# Antibody side chains against an Orf172 domain protein

The target was the Bacteriophage T5 Orf172 DNA-binding domain-containing protein from Marseillevirus.

Target sequence: MGHVYLVSKPCFAENVVKVGKTESLVCRMRSYGKGATWYRICFTKDCHAKEKEIIKAFSKNFSLVEGNEYFSVSSVEEAIRIFDSTVTCTFTQEEDAPLF

Starting antibody Fv, numbered sequentially along each chain: VH: DVKLQESGGGLVQPGGSLKLSCAASGFTFSSYSMSWVRQTPEKRLEWVAYITSSGSYTYYPDTVKGRFTISRDNAKNTLYLQMNSLKEDTAMYYCARFKRYPSGGSAMDVWGAGTTVTVSS VL: DIQMTQSPSSLSASLGGKVTITCKASQDIRFKLAWYQHKPGKGPRLLIHYALLLQPGIPSRFSGSGSGRDYSFSISNLEPEDIATYYCLQTYSLPTFGGGTKLEIK

Predicted starting complex, target first:
Amino acid sequence: MGHVYLVSKPCFAENVVKVGKTESLVCRMRSYGKGATWYRICFTKDCHAKEKEIIKAFSKNFSLVEGNEYFSVSSVEEAIRIFDSTVTCTFTQEEDAPLF
Amino acid sequence: DVKLQESGGGLVQPGGSLKLSCAASGFTFSSYSMSWVRQTPEKRLEWVAYITSSGSYTYYPDTVKGRFTISRDNAKNTLYLQMNSLKEDTAMYYCARFKRYPSGGSAMDVWGAGTTVTVSS
Amino acid sequence: DIQMTQSPSSLSASLGGKVTITCKASQDIRFKLAWYQHKPGKGPRLLIHYALLLQPGIPSRFSGSGSGRDYSFSISNLEPEDIATYYCLQTYSLPTFGGGTKLEIK
């Protein structure tokens, strides 16, 4: 269980984004610091598998610029669209979920 | 277009009762939890009721518990707030949709324009 | 219940400037915080959910940050349409709002 996410930082080159995963979102967000821009955060049952799917989709559409997770994208909006289409979670608003 | 529209506000005496309605359109009403939120004359926002998508669970803050009842009719796409034993309840009352996000967070993402309730002798 | 302490209660700023509003929760709320804009005669408008995530159609000059108990909301390149009252909301438990910040542009 964990999250997959799409993020950038000021120190990244223009239109460079990172695809990532974490099982501890609080710790991960702290490591990026206040300057990070978070475009998407999605809860998933298997963040390792889901991240692999997103990286595969990004590799088909964008250029890898560093490591396995940094991409030079045509636009952030297009990166978000590819992310969203890949993270086709069957997320439903609720099955009558309590407030807490 | 997603829309919420409140009605039923008005002037009521202390100890009186009033029932608010909220008509929903442009989305699958039965898939969403709903809330009522009020803005006091002091401009503070105060959540006053929450109901799950089927109506199976309801929640209230202590300030209105036992006096207010939230309900819904999913066949009519309508949310209700029954307010009894009115006292310091003068406010603008808003109907709001509760949306859950893939992040694990939630927020009231769509609001009506509100209906005014005035409790005055 | 979780108390939200929002500051300042009001502020005045110049067009094109930047303002920052803070909300402090009485306990850790794990990013379960939203920011709202409220103008007279309308319902509140959701700007940011999950402390950081901009709603569709909201300009990128609006931003949110923070974690734990301490959260911030900023507007850069202030425009006349930004005259409003702003509220934070926590949804970690029974929903509670901050006290609001009235923004005026001088």

All structures were predicted, and every outcome was computed from them rather than measured.

## CDR-H3 and the light-chain loops

The first design combined heavy-chain R100Q with light-chain F31L/L53V. On the target, the arginine had rested against F91 and hydrogen-bonded through its backbone to Q93, the phenylalanine had touched V26 and M29, and the leucine W38 and I41. The design came out about level with the starting baseline in the prediction and was set aside. The glutamine kept the backbone bond but lost F91, the new leucine met L25 and M29, and the valine reached only I41. Smaller side chains seemed tolerable together, though their individual effects could have cancelled.

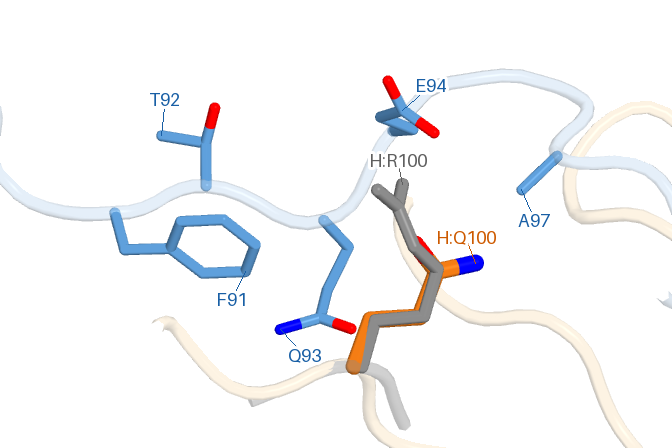
Heavy-chain R100Q near target F91, T92 and Q93, with the old side chain gray, the new one orange and target residues blue. Dashes in these pictures mark polar contacts in a single prediction; the text counts only contacts that most of the models share.

Heavy-chain S103T changed a serine that lay against target I41 and shared a backbone-to-backbone hydrogen bond with it. This design came out behind in the prediction. Threonine still touched I41, but the bond disappeared. Its extra methyl group, close to the main chain, may have disturbed the loop's pairing with the target strand.

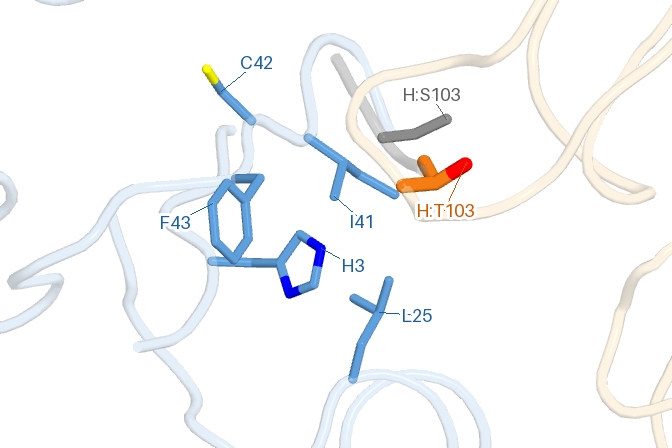
Heavy-chain S103T beside target I41, C42 and F43.

## The target's C-terminal tail and helical face

Heavy-chain S33R replaced a CDR-H1 serine that had no consistent contact with the target. The prediction put it ahead, and it became the baseline. Arginine hydrogen-bonded to the backbone of target A97 and lay against L99. Its length probably let it reach a tail that serine could not, and its positive charge suited the nearby acidic run of E94, E95 and D96.

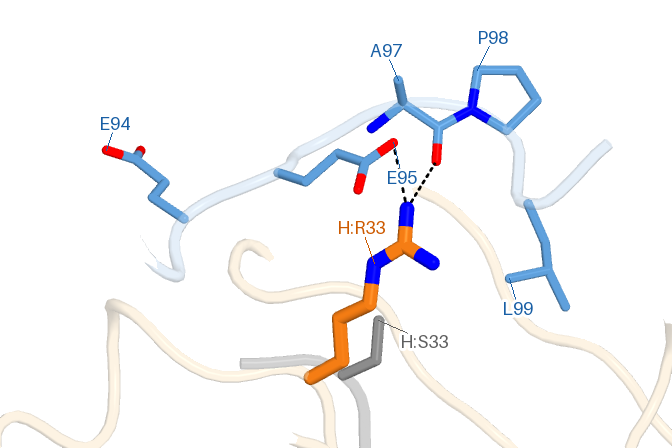
Heavy-chain S33R near target E94, A97 and L99.

Next came heavy-chain Y101L with light-chain R30E/L94K. The tyrosine had only grazed target F91, the arginine had no steady partner, and the leucine had leaned on target F100. Together the swaps came out ahead in the prediction, and all were carried forward. Heavy-chain L101 still scarcely met F91, light-chain E30 touched target V26, and light-chain K94 only brushed F100. The glutamate may have suited a helix bearing the target's own positive R30, but this design could not apportion credit.

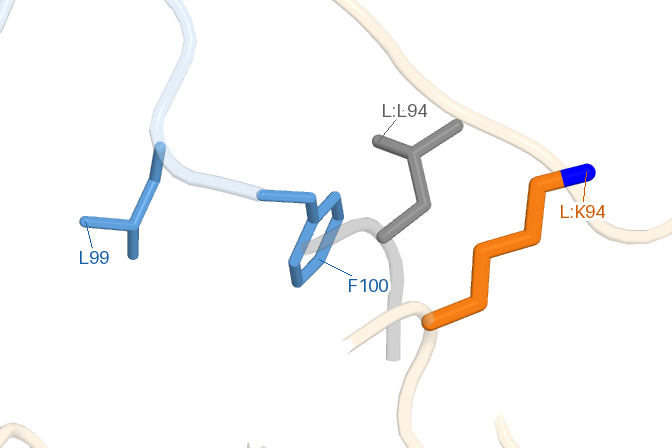
Light-chain L94K near target L99 and F100.

Light-chain F31N altered the ring that covered V26, M29 and R30 on the target helix. It fell far behind the baseline in the prediction, and no reliable binding pose emerged. Since leucine had been tolerated in the opening combination, the position probably needed a hydrophobic side chain more than an aromatic one. Small, polar asparagine would have covered this greasy patch poorly.

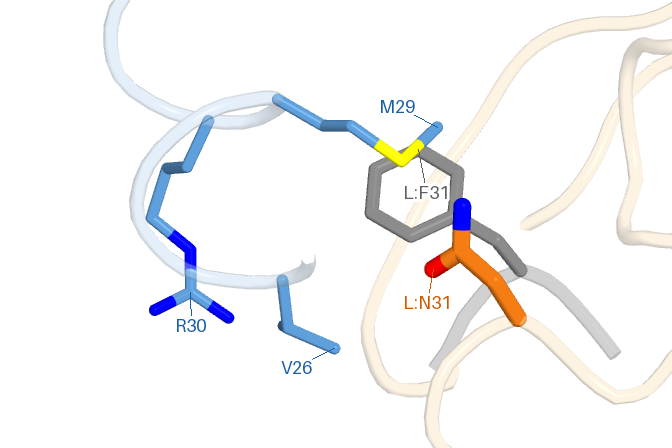
Light-chain F31N by target V26, M29 and R30.

## Heavy-chain 101 and light-chain 53

Heavy-chain L101Y restored the original tyrosine in place of a leucine that hardly touched target F91. In the prediction, this design came out far behind. Tyrosine was equally marginal at F91, while elsewhere some contacts returned and others vanished, so the contacts did not explain the drop. The reversal did show that leucine mattered in this background, perhaps through the shape of CDR-H3.

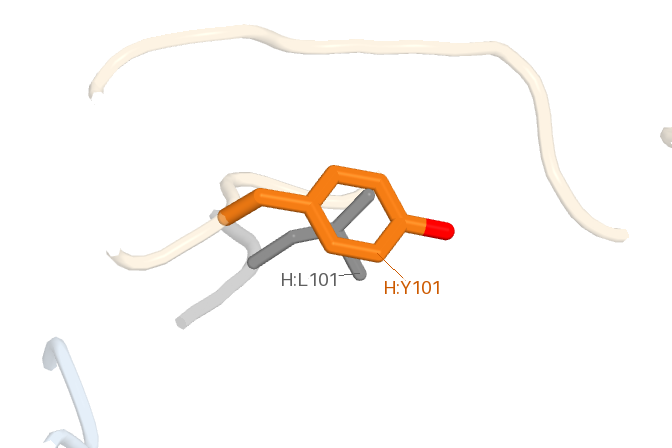
Heavy-chain L101Y, with no target residue close enough to be drawn.

Light-chain L53M exchanged the CDR-L2 leucine that sat against target W38 and I41. Methionine came out behind in the prediction, although it kept both partners and added target R40. A longer, more flexible chain may have fitted less snugly than branched leucine, despite touching more of the strand.

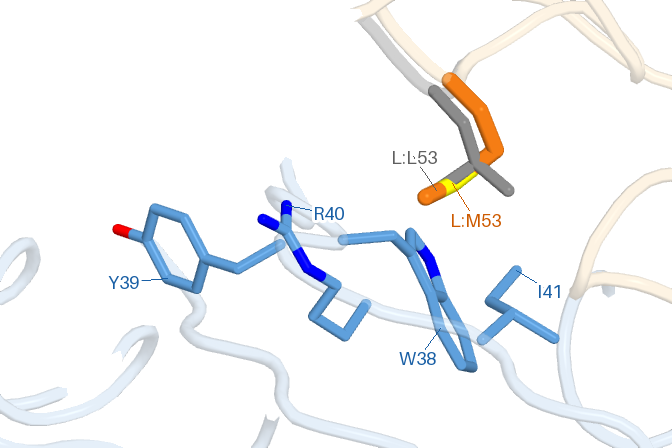
Light-chain L53M against target W38, R40 and I41.

## CDR-H2, CDR-H1 and the acidic stretch

Heavy-chain T52K removed a threonine that touched and hydrogen-bonded to target D96. The design moved ahead in the prediction and became the baseline. Lysine gave up D96 and only skimmed target E94, so direct contacts offered little explanation. A general attraction between its positive charge and the acidic stretch was a plausible cause.

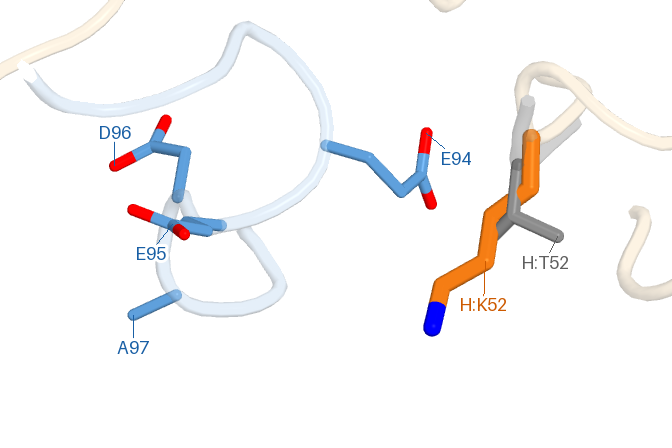
Heavy-chain T52K near target E94, E95 and D96.

Heavy-chain Y57S shortened a tyrosine that by then had no lasting contact with the target. This swap came out ahead in the prediction and was kept. Serine made no steady contact either, but heavy-chain R33 and R100 gained hydrogen bonds to the target backbone at Q93 and T92, respectively. Removing an idle ring may have let the tail settle against those arginines.

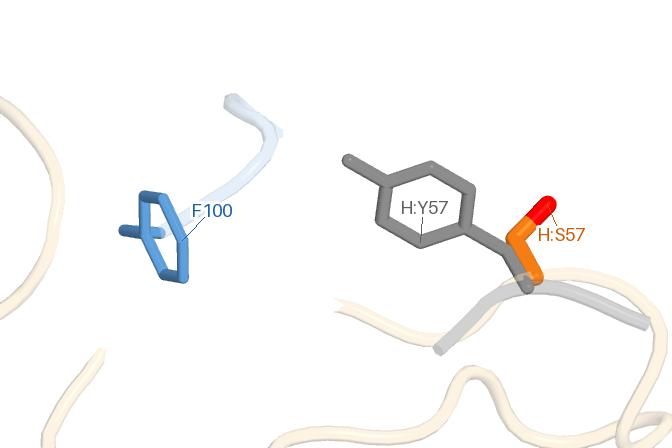
Heavy-chain Y57S near target F100.

Heavy-chain Y50I replaced a tyrosine that lay against target L99 and F100 and hydrogen-bonded to the L99 backbone. The prediction placed it behind the baseline. Isoleucine retained both hydrophobic contacts but could not make the bond, and heavy-chain R33 lost its hold on target Q93 and E94. The tyrosine hydroxyl probably helped position the tail.

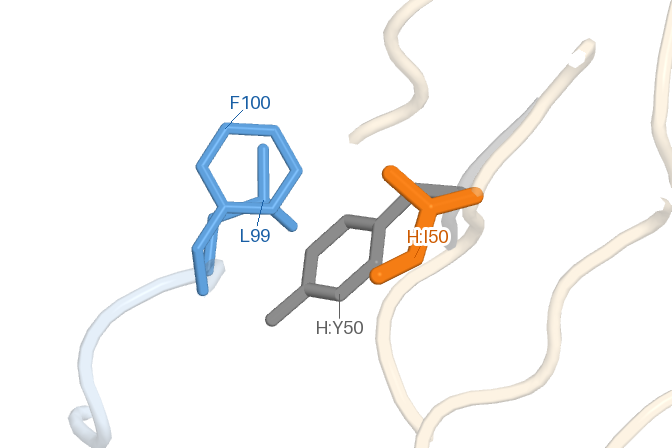
Heavy-chain Y50I beside target L99 and F100.

Heavy-chain S31K lengthened a serine that made only glancing contact with target Q93. It came out roughly even in the prediction, leaving the baseline unchanged. Lysine scarcely reached Q93 either, suggesting that added positive charge helped only when suitably placed.

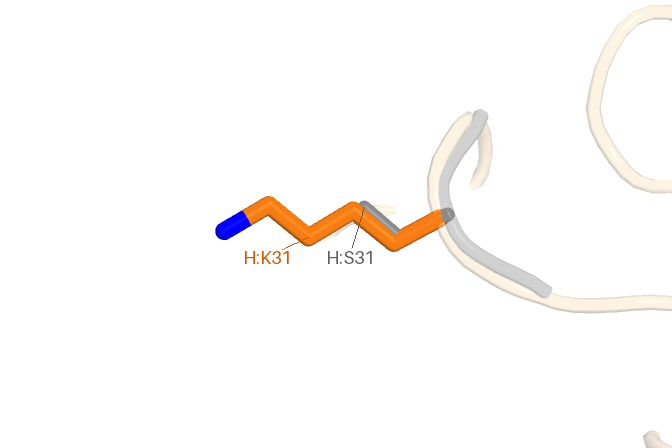
Heavy-chain S31K, with no target residue near enough to show.

Heavy-chain K52T returned threonine to a position where lysine now rested against target E94. The reversal came out behind in the prediction. Threonine touched target D96 instead, and heavy-chain R33 lost its contacts with target Q93, E94 and P98. Lysine therefore seemed to support an arrangement of the tail that also served the neighbouring arginine.

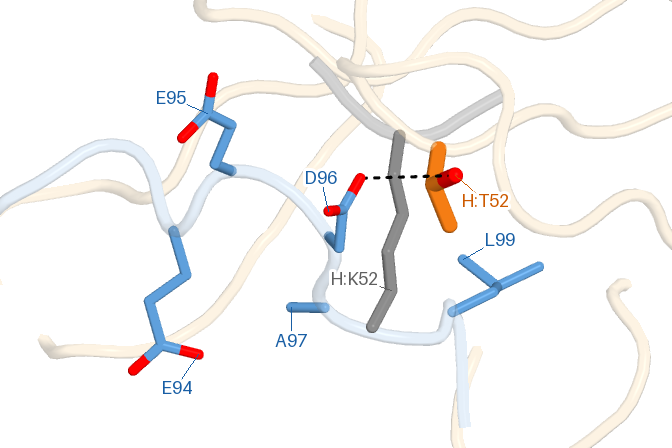
Heavy-chain K52T near target E94, D96 and L99.

Heavy-chain S31N revisited the serine on the fringe of target Q93. The prediction again showed about a tie, and serine stayed. Asparagine was just as loosely engaged, consistent with a position at the edge of the interface.

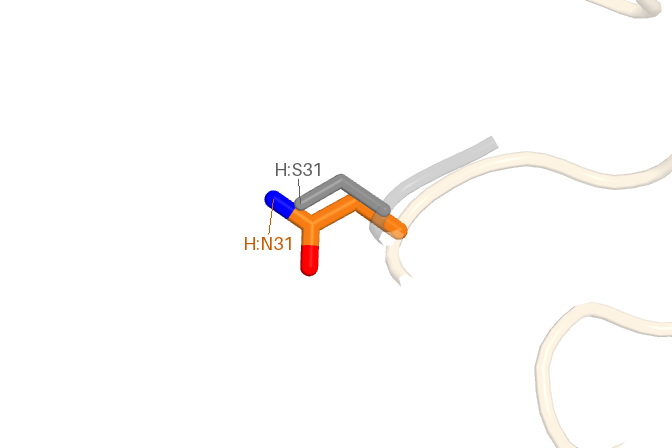
Heavy-chain S31N, with no target residue within drawing range.

## Around target W38, I41 and E94

Light-chain L53R put a charge where leucine met target W38 and I41. It came out far behind in the prediction, with no dependable pose to inspect. A long, charged side chain probably suited this hydrophobic spot poorly, and the nearby target R40 may have repelled it.

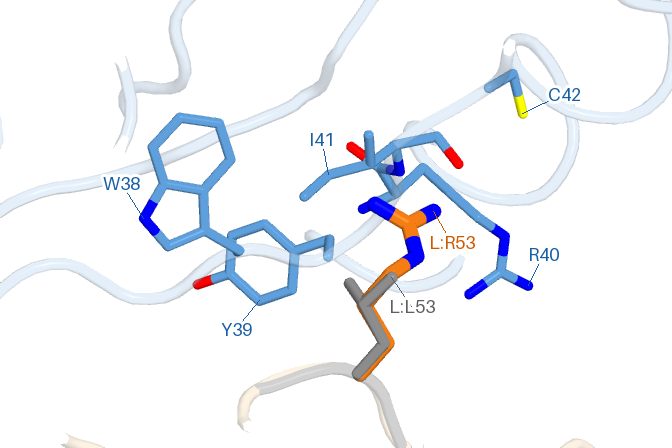
Light-chain L53R, laid onto the earlier design's pose, near target W38, R40 and I41.

Heavy-chain K52R exchanged the lysine lying against target E94 for another positive residue. The two came out about level in the prediction, so lysine remained. Arginine kept the contact and formed a salt bridge with E94. A long, positive side chain apparently sufficed, with no clear reward for that particular ion pair.

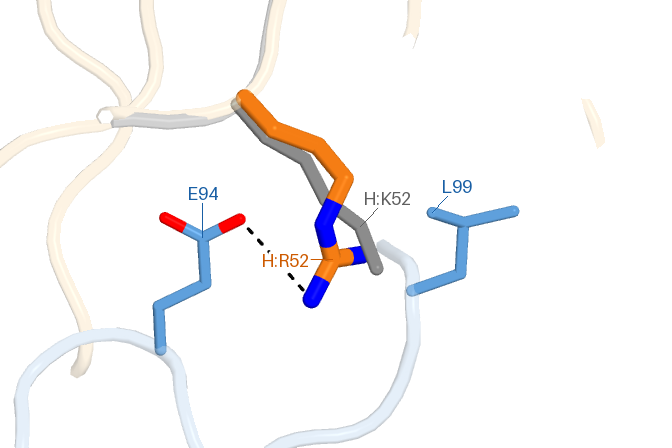
Heavy-chain K52R near target E94 and L99.

Light-chain L53W placed a large ring system at the leucine's site against target W38 and I41. The prediction left it far behind the baseline and could not settle on a pose. Tryptophan was likely too bulky. With the methionine and arginine results, this suggested that size and shape mattered alongside hydrophobicity.

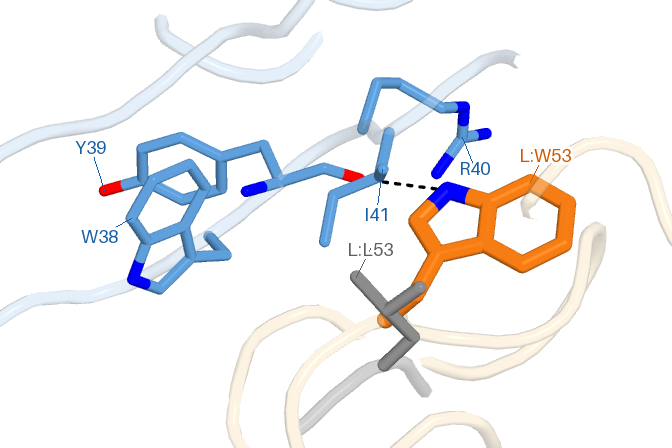
Light-chain L53W by target W38, R40 and I41.

## What the target asked of a binder

The best design carried heavy-chain S33R/T52K/Y57S/Y101L and light-chain R30E/L94K. It came out far ahead of the start in the prediction, with a confidently modelled interface.

Its sequence: VH: DVKLQESGGGLVQPGGSLKLSCAASGFTFSSYRMSWVRQTPEKRLEWVAYIKSSGSSTYYPDTVKGRFTISRDNAKNTLYLQMNSLKEDTAMYYCARFKRLPSGGSAMDVWGAGTTVTVSS VL: DIQMTQSPSSLSASLGGKVTITCKASQDIEFKLAWYQHKPGKGPRLLIHYALLLQPGIPSRFSGSGSGRDYSFSISNLEPEDIATYYCLQTYSKPTFGGGTKLEIK

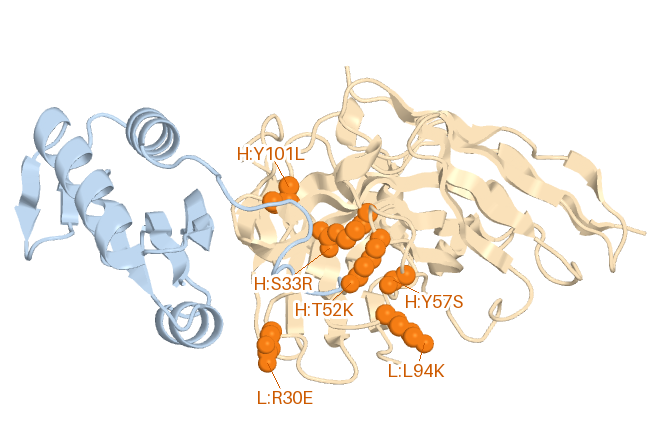
The whole final complex, with the target pale blue, the binder pale orange and side chains that differ from the start as orange spheres.

Along the target's acidic tail, the predictions favored long, positive side chains: arginine at heavy-chain 33, bonding to the target backbone, and lysine or arginine at heavy-chain 52, beside E94. Heavy-chain R100 also lined the tail, though it was never swapped alone. At target L99 and F100, heavy-chain 50 did better with tyrosine, which offered both packing and a hydrogen bond. Heavy-chain 57 favored serine over tyrosine, while heavy-chain 31 was indifferent to the swaps tried.

In CDR-H3, heavy-chain P102 and S103 paired with the target backbone at F43 and I41. The predictions favored serine over threonine at 103, and strongly favored leucine over tyrosine at 101 despite its minimal contact.

On the light chain, they favored a hydrophobic residue at 31, preferably the retained phenylalanine, over the target helix, and a compact, branched one such as leucine at 53 against target W38 and I41. The swaps to avoid most were a small polar residue at light-chain 31, a charged or bulky one at light-chain 53, and a return to tyrosine at heavy-chain 101.